# Shaping a minibinder against a thioesterase domain-containing protein

Target sequence: MTPLEKINSLKMPFAELKGVGFTEASADRVVAQMLVRADLCTLHHTIHGGAVMALADSVGAAATVINLPEDAKGTTTVESKTNFIGGAREGTVVTAIATPVHRGRRTQVWQTRIETEDGKLVAIVTQTQLVL

Starting binder sequence: GMSSKEALKLIKKLLKELKKAAKKKDVDALLKIAETIIKEFGGLVALKGMPQILDKNKKKIKKKGANNASIKFLTGMSRATLRMLKKIYKNAQ

Predicted starting complex, target first:
Amino acid sequence: MTPLEKINSLKMPFAELKGVGFTEASADRVVAQMLVRADLCTLHHTIHGGAVMALADSVGAAATVINLPEDAKGTTTVESKTNFIGGAREGTVVTAIATPVHRGRRTQVWQTRIETEDGKLVAIVTQTQLVL
Amino acid sequence: GMSSKEALKLIKKLLKELKKAAKKKDVDALLKIAETIIKEFGGLVALKGMPQILDKNKKKIKKKGANNASIKFLTGMSRATLRMLKKIYKNAQ
Repeated sequence: MTPLEKINSLKMPFAELKGVGFTEASADRVVAQMLVRADLCTLHHTIHGGAVMALADSVGAAATVINLPEDAKGTTTVESKTNFIGGAREGTVVTAIATPVHRGRRTQVWQTRIETEDGKLVAIVTQTQLVL
Repeated sequence: GMSSKEALKLIKKLLKELKKAAKKKDVDALLKIAETIIKEFGGLVALKGMPQILDKNKKKIKKKGANNASIKFLTGMSRATLRMLKKIYKNAQ
């Protein structure tokens, strides 16, 4: 089973609710895309900060799962910090790119860049996952 | 549904049609391309919400007429979603 197949076999109800599509996965990189729907936007047809945070959370969790030690039972998020840099308009697709900062036995730290289609930075998210 | 090979063939066809429609500022063709994406791929989680976005823009065009902003929006949305679909199907099989 490839890393991407493993991620796609996960039952991630909130990722499905948001419409998150995983496009690449390896030990060192997980990429997903999401259409910026109206119900993911703030008052000005721009992606809501909460939707940005939720996208990063899903991608970072998926990255952690494919990097879990063999004896681990799962993962949970214990910290997530978002720097909001720019916006993304309704009807566009954003790309989330998670890369590792730390992959330990008890914790993993992932950094996720969220970008517009033309490469403009929307946010940088750093999240700490506890290995259970 | 379609095989990944059939999906990729259709996606590539739609990208070519999109480029042509955008150059001609052919709003009806742009709308038909968006509708085809929804018809053929709308069952995918990744396209959740696209029908609602298209319906909203159809209503704007009916009320105010099509303009360069409408053409840019329809082209951009269809291109972004087709590129996303291409990556999904390319990496699935």

The target was a thioesterase domain-containing protein, possibly a single domain of it, and the binder was a 93-residue minibinder. All structures and binding outcomes here were predicted by computer, and none was measured in an experiment.

The site was a stretch of target strands bordered by loops and a helix. The binder's helix 4 ran across it: F73 and M77 lay against target G91, A80 against target V93, M84 against target Q33, and K87 against target T23. On the same helix, R83 formed a salt bridge with target E117, and N91 hydrogen-bonded to the backbone of target T23.

From binder helix 3, M50 and I53 covered target L35, while K56 reached target H45 and E90. The preceding binder loop set V45 and K48 near target E16 and L17.

Each variant was made from, and compared with, the best design so far, called the reference. Target residues are labelled as such throughout, and all others belong to the binder.

## The loop and its neighbouring helices

The first variant combined V45→K in the loop with R83→K in helix 4, and it was expected to reduce affinity. V45 had rested on target E16 and G19, and R83 had paired with target E117. Lysine could in principle pair with either glutamate, so charge alone did not explain the loss. The variant had no reliable bound pose in which to inspect new contacts, and the starting design remained the reference.

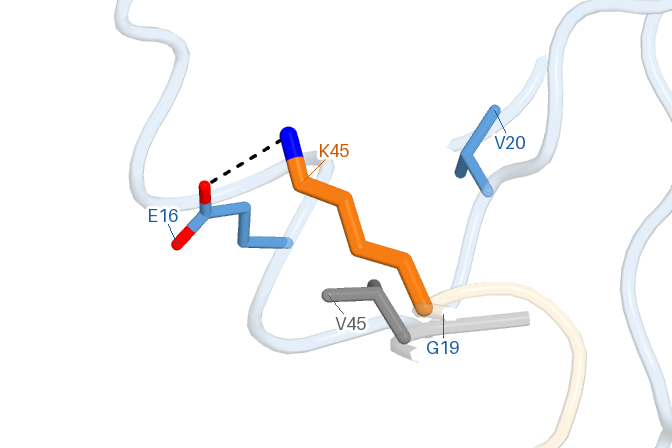
V45→K beside target E16, G19 and V20, with the old side chain in gray, the new one in orange and target residues in blue. In every panel, a dashed line is a polar contact in that particular model; a bond that most other predictions lack is treated as absent in the text.

Reduced affinity was also expected from K48→W in the loop together with M50→Y in helix 3. K48 had lain against target L17 and R37 and hydrogen-bonded to the backbone of target L17, while M50 had covered target L35. Rigid aromatic rings may have fitted poorly where flexible chains had been, but the variant could not be placed with confidence. Neither swap was kept.

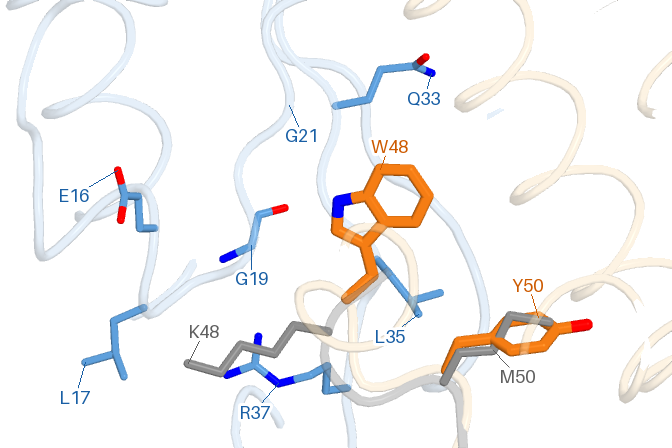
K48→W and M50→Y overlaid on the reference pose, near target L17, L35 and R37.

The next pair, V45→P in the loop and A80→Q in helix 4, was expected to enhance affinity. Proline kept the contact with target E16 but gave up target G19. Where alanine had reached only target V93, glutamine lay against target T92, V93 and E117 and hydrogen-bonded to the backbone of target V93. Elsewhere, I53 gained contact with target R37, M84 reached target V93, and R79 formed a salt bridge with target E117.

An amide is a good partner for exposed strand backbone, and proline can stiffen a loop, so either swap could have helped. Both were carried into the new reference.

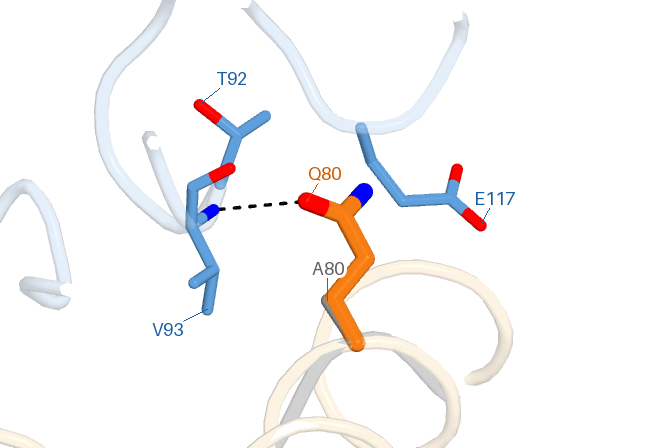
A80→Q with target T92, V93 and E117.

## Along the target's strands

On its own, K87→M in helix 4 was expected to reduce affinity. Methionine lay against target T23 just as lysine had, so the contacts offered no explanation. One possibility was that a positive charge suited a position near the acidic target E24. Lysine stayed.

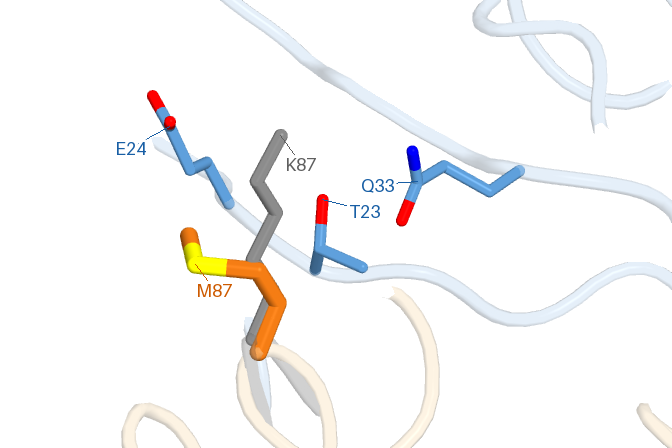
K87→M with target T23, E24 and Q33.

A turn earlier on the helix, M84→Q was expected to reduce affinity sharply. Methionine had spanned target Q33 and V93, whereas the glutamine variant had no dependable pose and was dropped. The two side chains are similar in length, which suggested that polarity was the problem: an amide pressed against a valine gives up water without receiving hydrogen bonds in return.

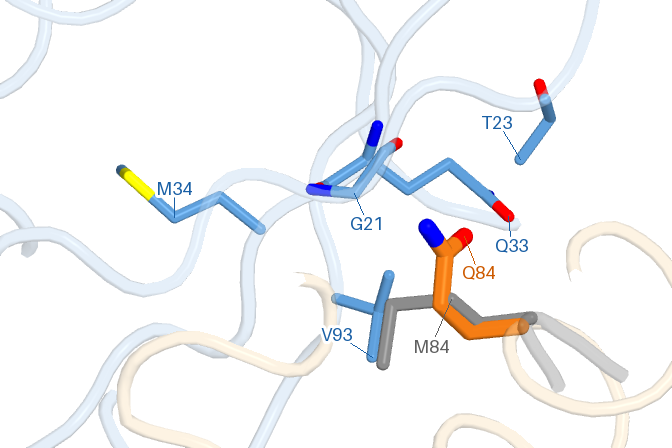
M84→Q overlaid on the reference pose, near target Q33, M34 and V93.

A large reduction in affinity was expected when I53→S in helix 3 was joined by M77→Y in helix 4. I53 had contacted target L35 and R37, and M77 had rested on target G91. Serine would remove much of the nonpolar surface at one position, while tyrosine might crowd the target's loop at the other. With no trustworthy pose, these explanations could not be separated, and both swaps were discarded.

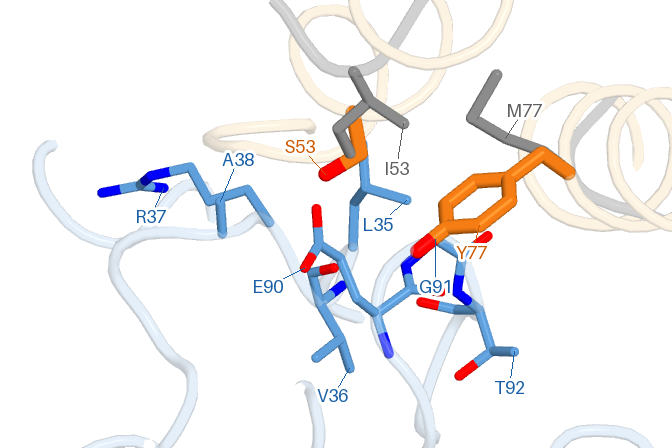
I53→S and M77→Y overlaid on the reference pose, near target L35, R37 and G91.

## Helix 4 from end to end

R79→K was expected to leave affinity about the same. Arginine had formed a salt bridge with target E117, and lysine made no lasting contact with the target. That bridge therefore seemed dispensable, perhaps because exposed charges are already well solvated, or because R83 could serve the same glutamate. The reference kept R79.

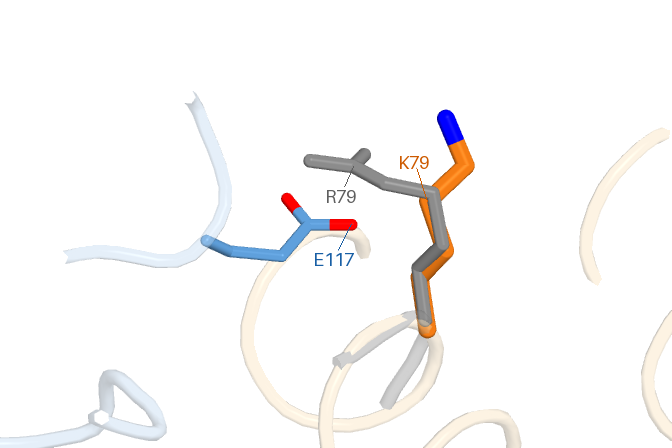
R79→K with target E117.

At the end of helix 4, I88→N with N91→I was expected to reduce affinity greatly. I88 had only grazed target G21, F22 and T23, while N91 had touched target L4 and hydrogen-bonded to the backbone of target T23. An isoleucine side chain cannot make that bond, and asparagine at 88 may have disturbed nonpolar packing. The variant's placement was too uncertain to confirm either idea, and it was set aside.

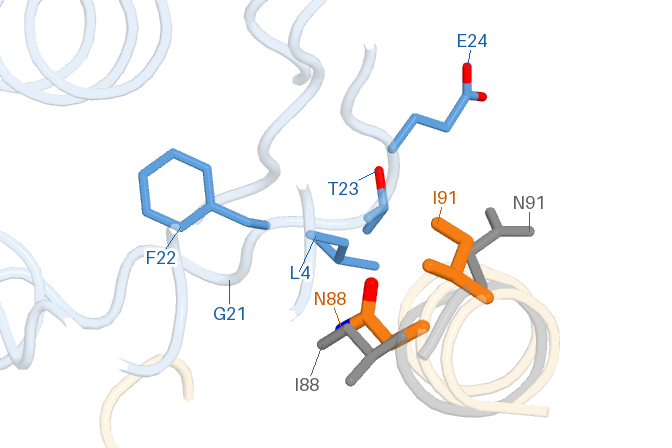
I88→N and N91→I overlaid on the reference pose, near target L4, G21, F22 and T23.

Two more helix 4 swaps, F73→K and M84→I, were together expected to reduce affinity steeply. F73 had lain on target G91, where the lack of a side chain lets a ring approach the backbone, and M84 had met target Q33 and V93. Lysine offers no flat face, and isoleucine, though nonpolar, is shorter and more branched than methionine. Either mismatch could have mattered. No convincing pose emerged, and the reference stood.

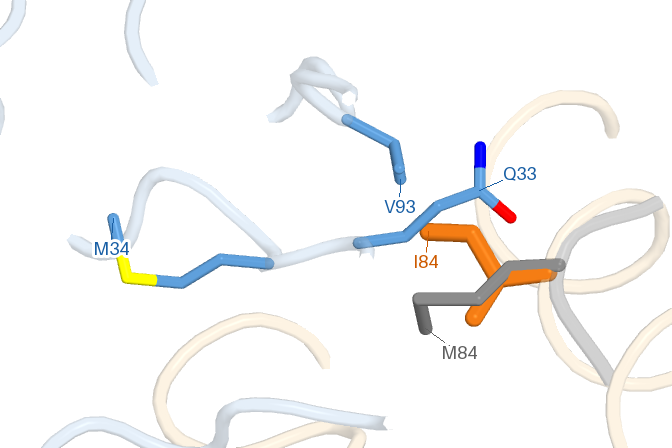
M84→I overlaid on the reference pose, near target Q33, M34 and V93.

## The binder loop and the patch around target V93

The loop swap A46→K was expected to reduce affinity by a wide margin. Alanine had made only glancing contact with target G19, G21 and L35, and the lysine variant could not be positioned reliably. Light contact need not mean spare room: a long, charged chain may simply not have fitted here. A46 was retained.

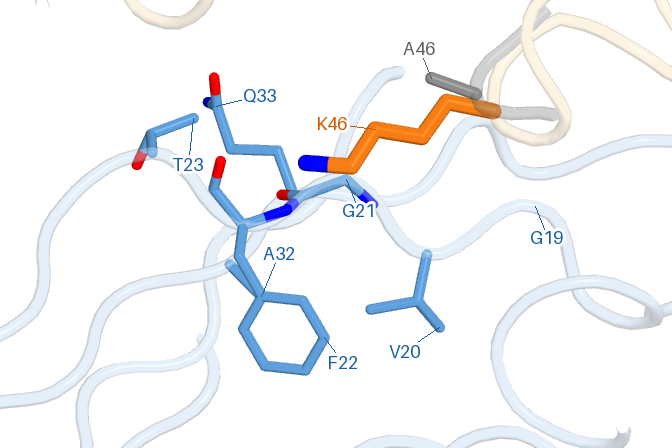
A46→K overlaid on the reference pose, near target G19, G21 and Q33.

For Q80→E in helix 4, the expectation was strongly reduced affinity. Glutamine had lain against target T92, V93 and E117 while bonding to the backbone of target V93. Glutamate has almost the same shape, but its charged side chain cannot donate a hydrogen bond and would probably repel target E117. The variant lacked a credible pose and was not kept.

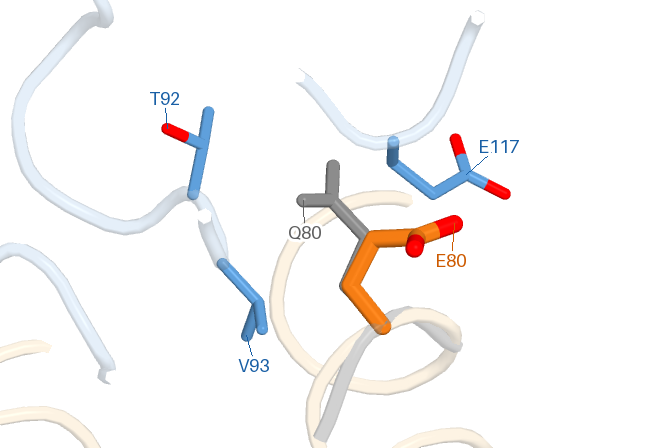
Q80→E overlaid on the reference pose, near target T92, V93 and E117.

A46→K then returned with a second loop swap, G49→A, and affinity was again expected to be greatly reduced. A46 had lightly touched target G19, G21 and L35, and G49 had brushed target R37. The new contacts could not be established. Because A46→K had been damaging alone, this rejected variant showed only that G49→A did not rescue it.

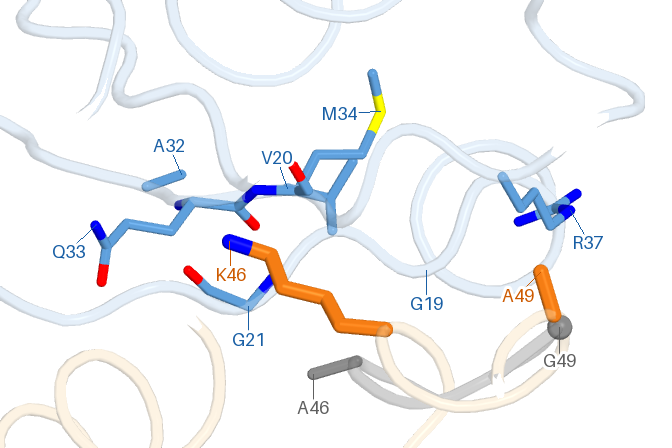
A46→K and G49→A overlaid on the reference pose, near target G19, G21 and R37.

At the same positions, A46→I with G49→W was expected to reduce affinity severely. Two tiny residues that had skimmed the surface around target G19 and R37 became bulky and nonpolar, and no well-defined pose resulted. Crowding was a plausible cause, as was the loss of glycine's backbone freedom. The loop was left as it had been.

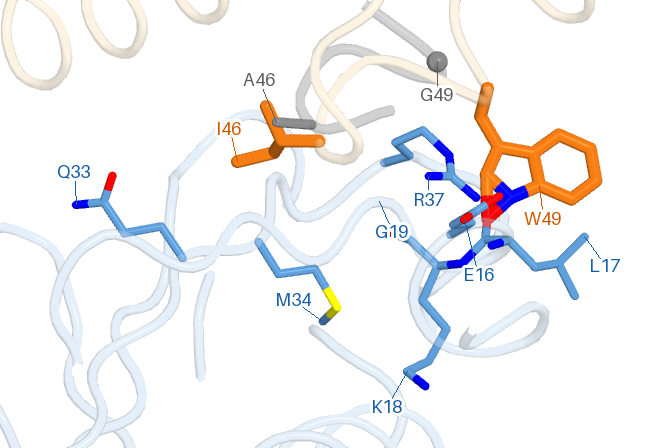
A46→I and G49→W with target L17, G19, Q33 and R37.

In helix 4, T81→V was expected to enhance affinity greatly. Threonine and valine both made only slight contact with target L35 and V93, so the contacts did not account for the gain. The swap replaced a hydroxyl with a methyl at nearly constant size. It may have spared the cost of burying a polar group beside nonpolar ones, or steadied the binder's own fold. This variant became the reference.

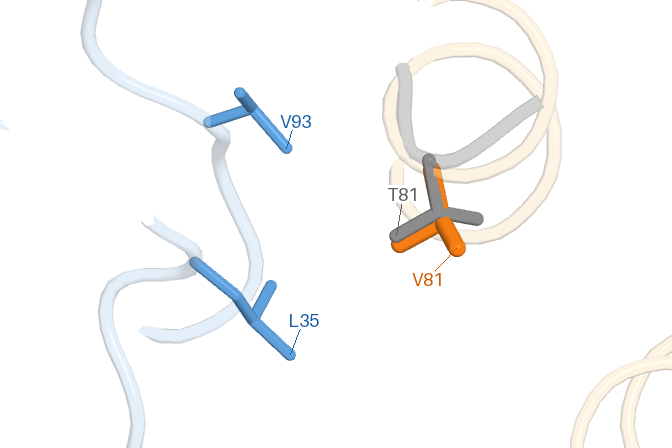
T81→V with target L35 and V93.

Much reduced affinity was expected from A46→S in the loop combined with I88→T in helix 4. A46 had been just within reach of target G19 and L35, and I88 of target G21, F22 and T23. Each swap put a hydroxyl on a formerly nonpolar position, possibly with no partner to satisfy it. The pose was uncertain, neither swap could be singled out, and both were dropped.

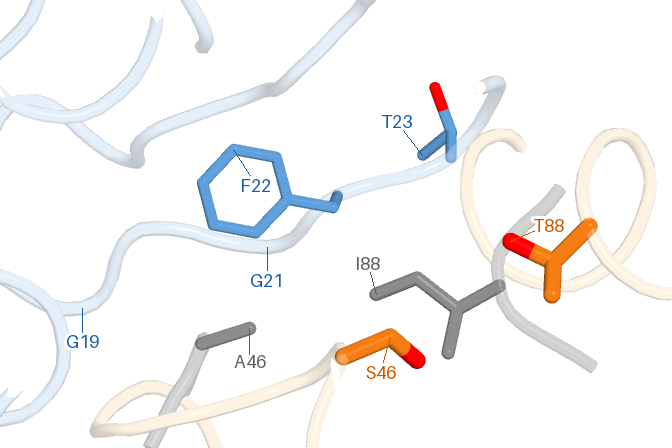
A46→S and I88→T with target G19, G21, F22 and T23.

## Around target L35 and V93

In helix 3, M50→S with I53→L was expected to reduce affinity. Methionine had sat against target L35, whereas serine scarcely reached target L35 and R37. Leucine preserved isoleucine's contacts with target L35 and R37 and added target E90. The contacts thus pointed to lost nonpolar cover at position 50, although that swap was not tested alone. The reference was unchanged.

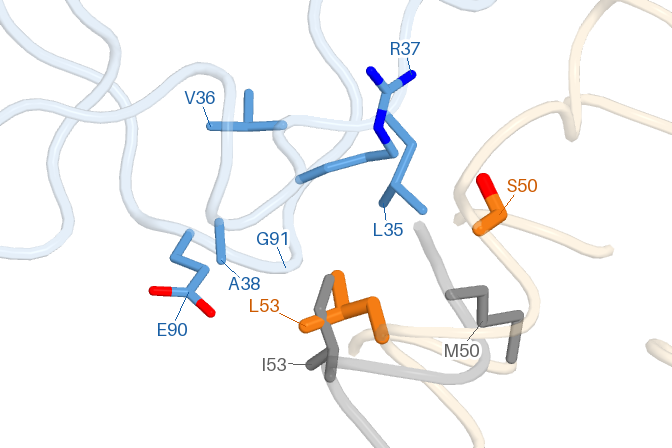
M50→S and I53→L with target L35, R37 and E90.

Pairing P45→Q in the loop with Q80→V in helix 4 was expected to reduce affinity substantially. P45 had rested on target E16. In this reference, Q80 had contacted target T92, V93 and E117, hydrogen-bonding to both the backbone of target V93 and target E117. Valine has neither the reach nor the polar group for that role, and losing proline may have loosened the loop. The variant had no reliable placement and was discarded.

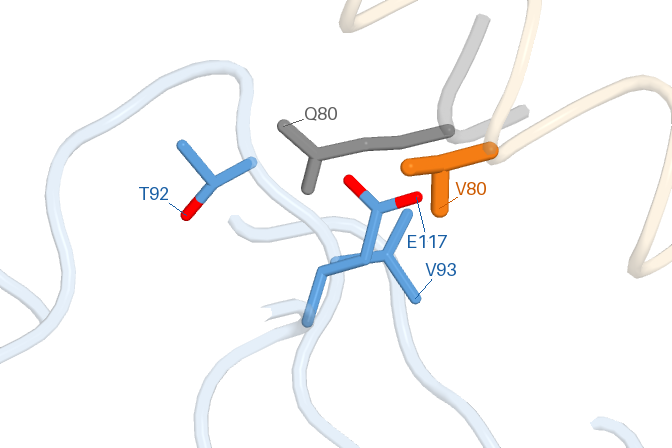
Q80→V with target T92, V93 and E117.

When I53→L in helix 3 was combined with G76→N in helix 4, enhanced affinity was expected. Leucine again added target E90 to the contacts with target L35 and R37, and V81 now settled against target L35. Neither glycine nor asparagine at 76 held a consistent target contact, though replacing glycine can stabilize a helix. The credit could not be divided, and both swaps entered the reference.

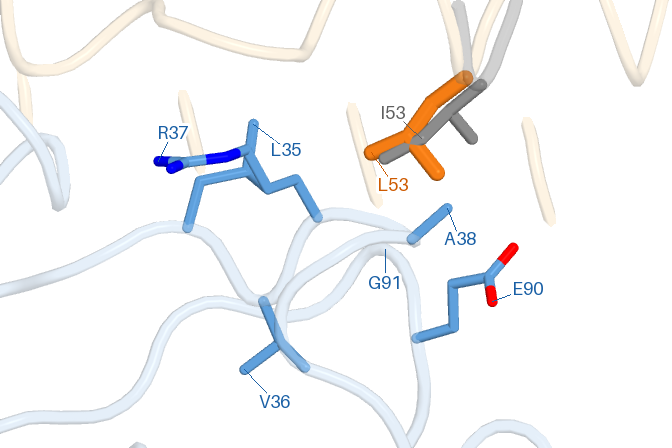
I53→L with target L35, R37 and E90.

L53→V in helix 3, together with N67→T in a binder loop, was expected to reduce affinity sharply. Valine kept the contact with target R37 but lost those that leucine had made with target L35 and E90. Position 67 had no stable target contact before or after, and N91 gained a contact with target T23. The shorter reach at 53 seemed the likelier cause, although an effect of T67 on the fold could not be excluded. Neither swap was kept.

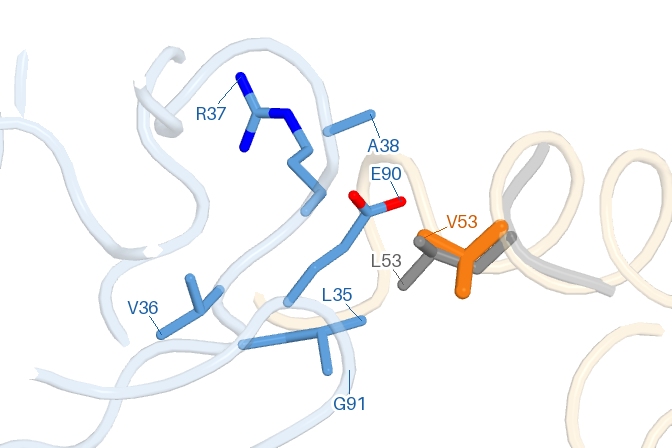
L53→V with target L35, R37 and E90.

## The whole interface

The best design carried V45→P, I53→L, G76→N, A80→Q and T81→V. Together these swaps were expected to enhance affinity greatly over the start, and the interface was predicted with confidence.

Final binder sequence: GMSSKEALKLIKKLLKELKKAAKKKDVDALLKIAETIIKEFGGLPALKGMPQLLDKNKKKIKKKGANNASIKFLTNMSRQVLRMLKKIYKNAQ

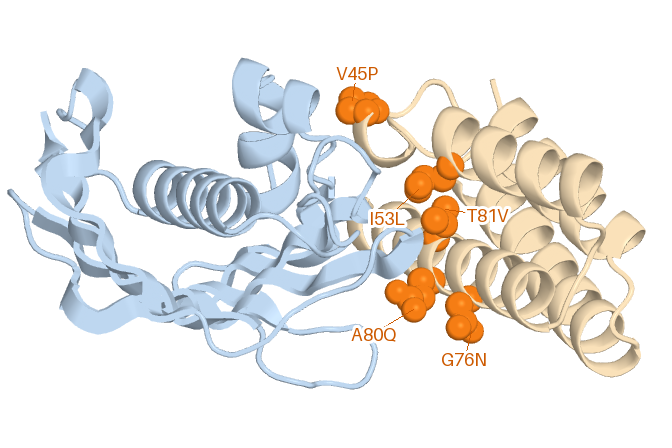
The final complex, with the target in pale blue, the binder in pale orange and side chains that differ from the start as orange spheres.

The predictions favored a nonpolar centre over target L35 and V93, supplied by M50, L53, V81 and M84. Single swaps gave the clearest support to valine over threonine at 81 and methionine over glutamine at 84. Paired swaps suggested that positions 50 and 53 needed nonpolar side chains long enough to reach target L35, with F73 and M77 covering target G91 nearby.

Around that centre, the predictions favored polar groups with suitable partners. Glutamine at 80 bonded to the backbone of target V93, and lysine did better than methionine at 87. The best design also retained backbone hydrogen bonds from K48 to target L17 and from N91 to target T23, along with salt bridges from K56 to target E90 and from R83 to target E117. Its loop held proline at 45 and stayed small at 46 and 49.

The changes the predictions most clearly disfavored were a negative charge at 80, a polar amide at 84 and a long, charged chain at 46. Less certainly, because those swaps came in pairs, they also argued against adding bulk to the loop, shortening the side chains at 50 or 53, and making position 88 polar.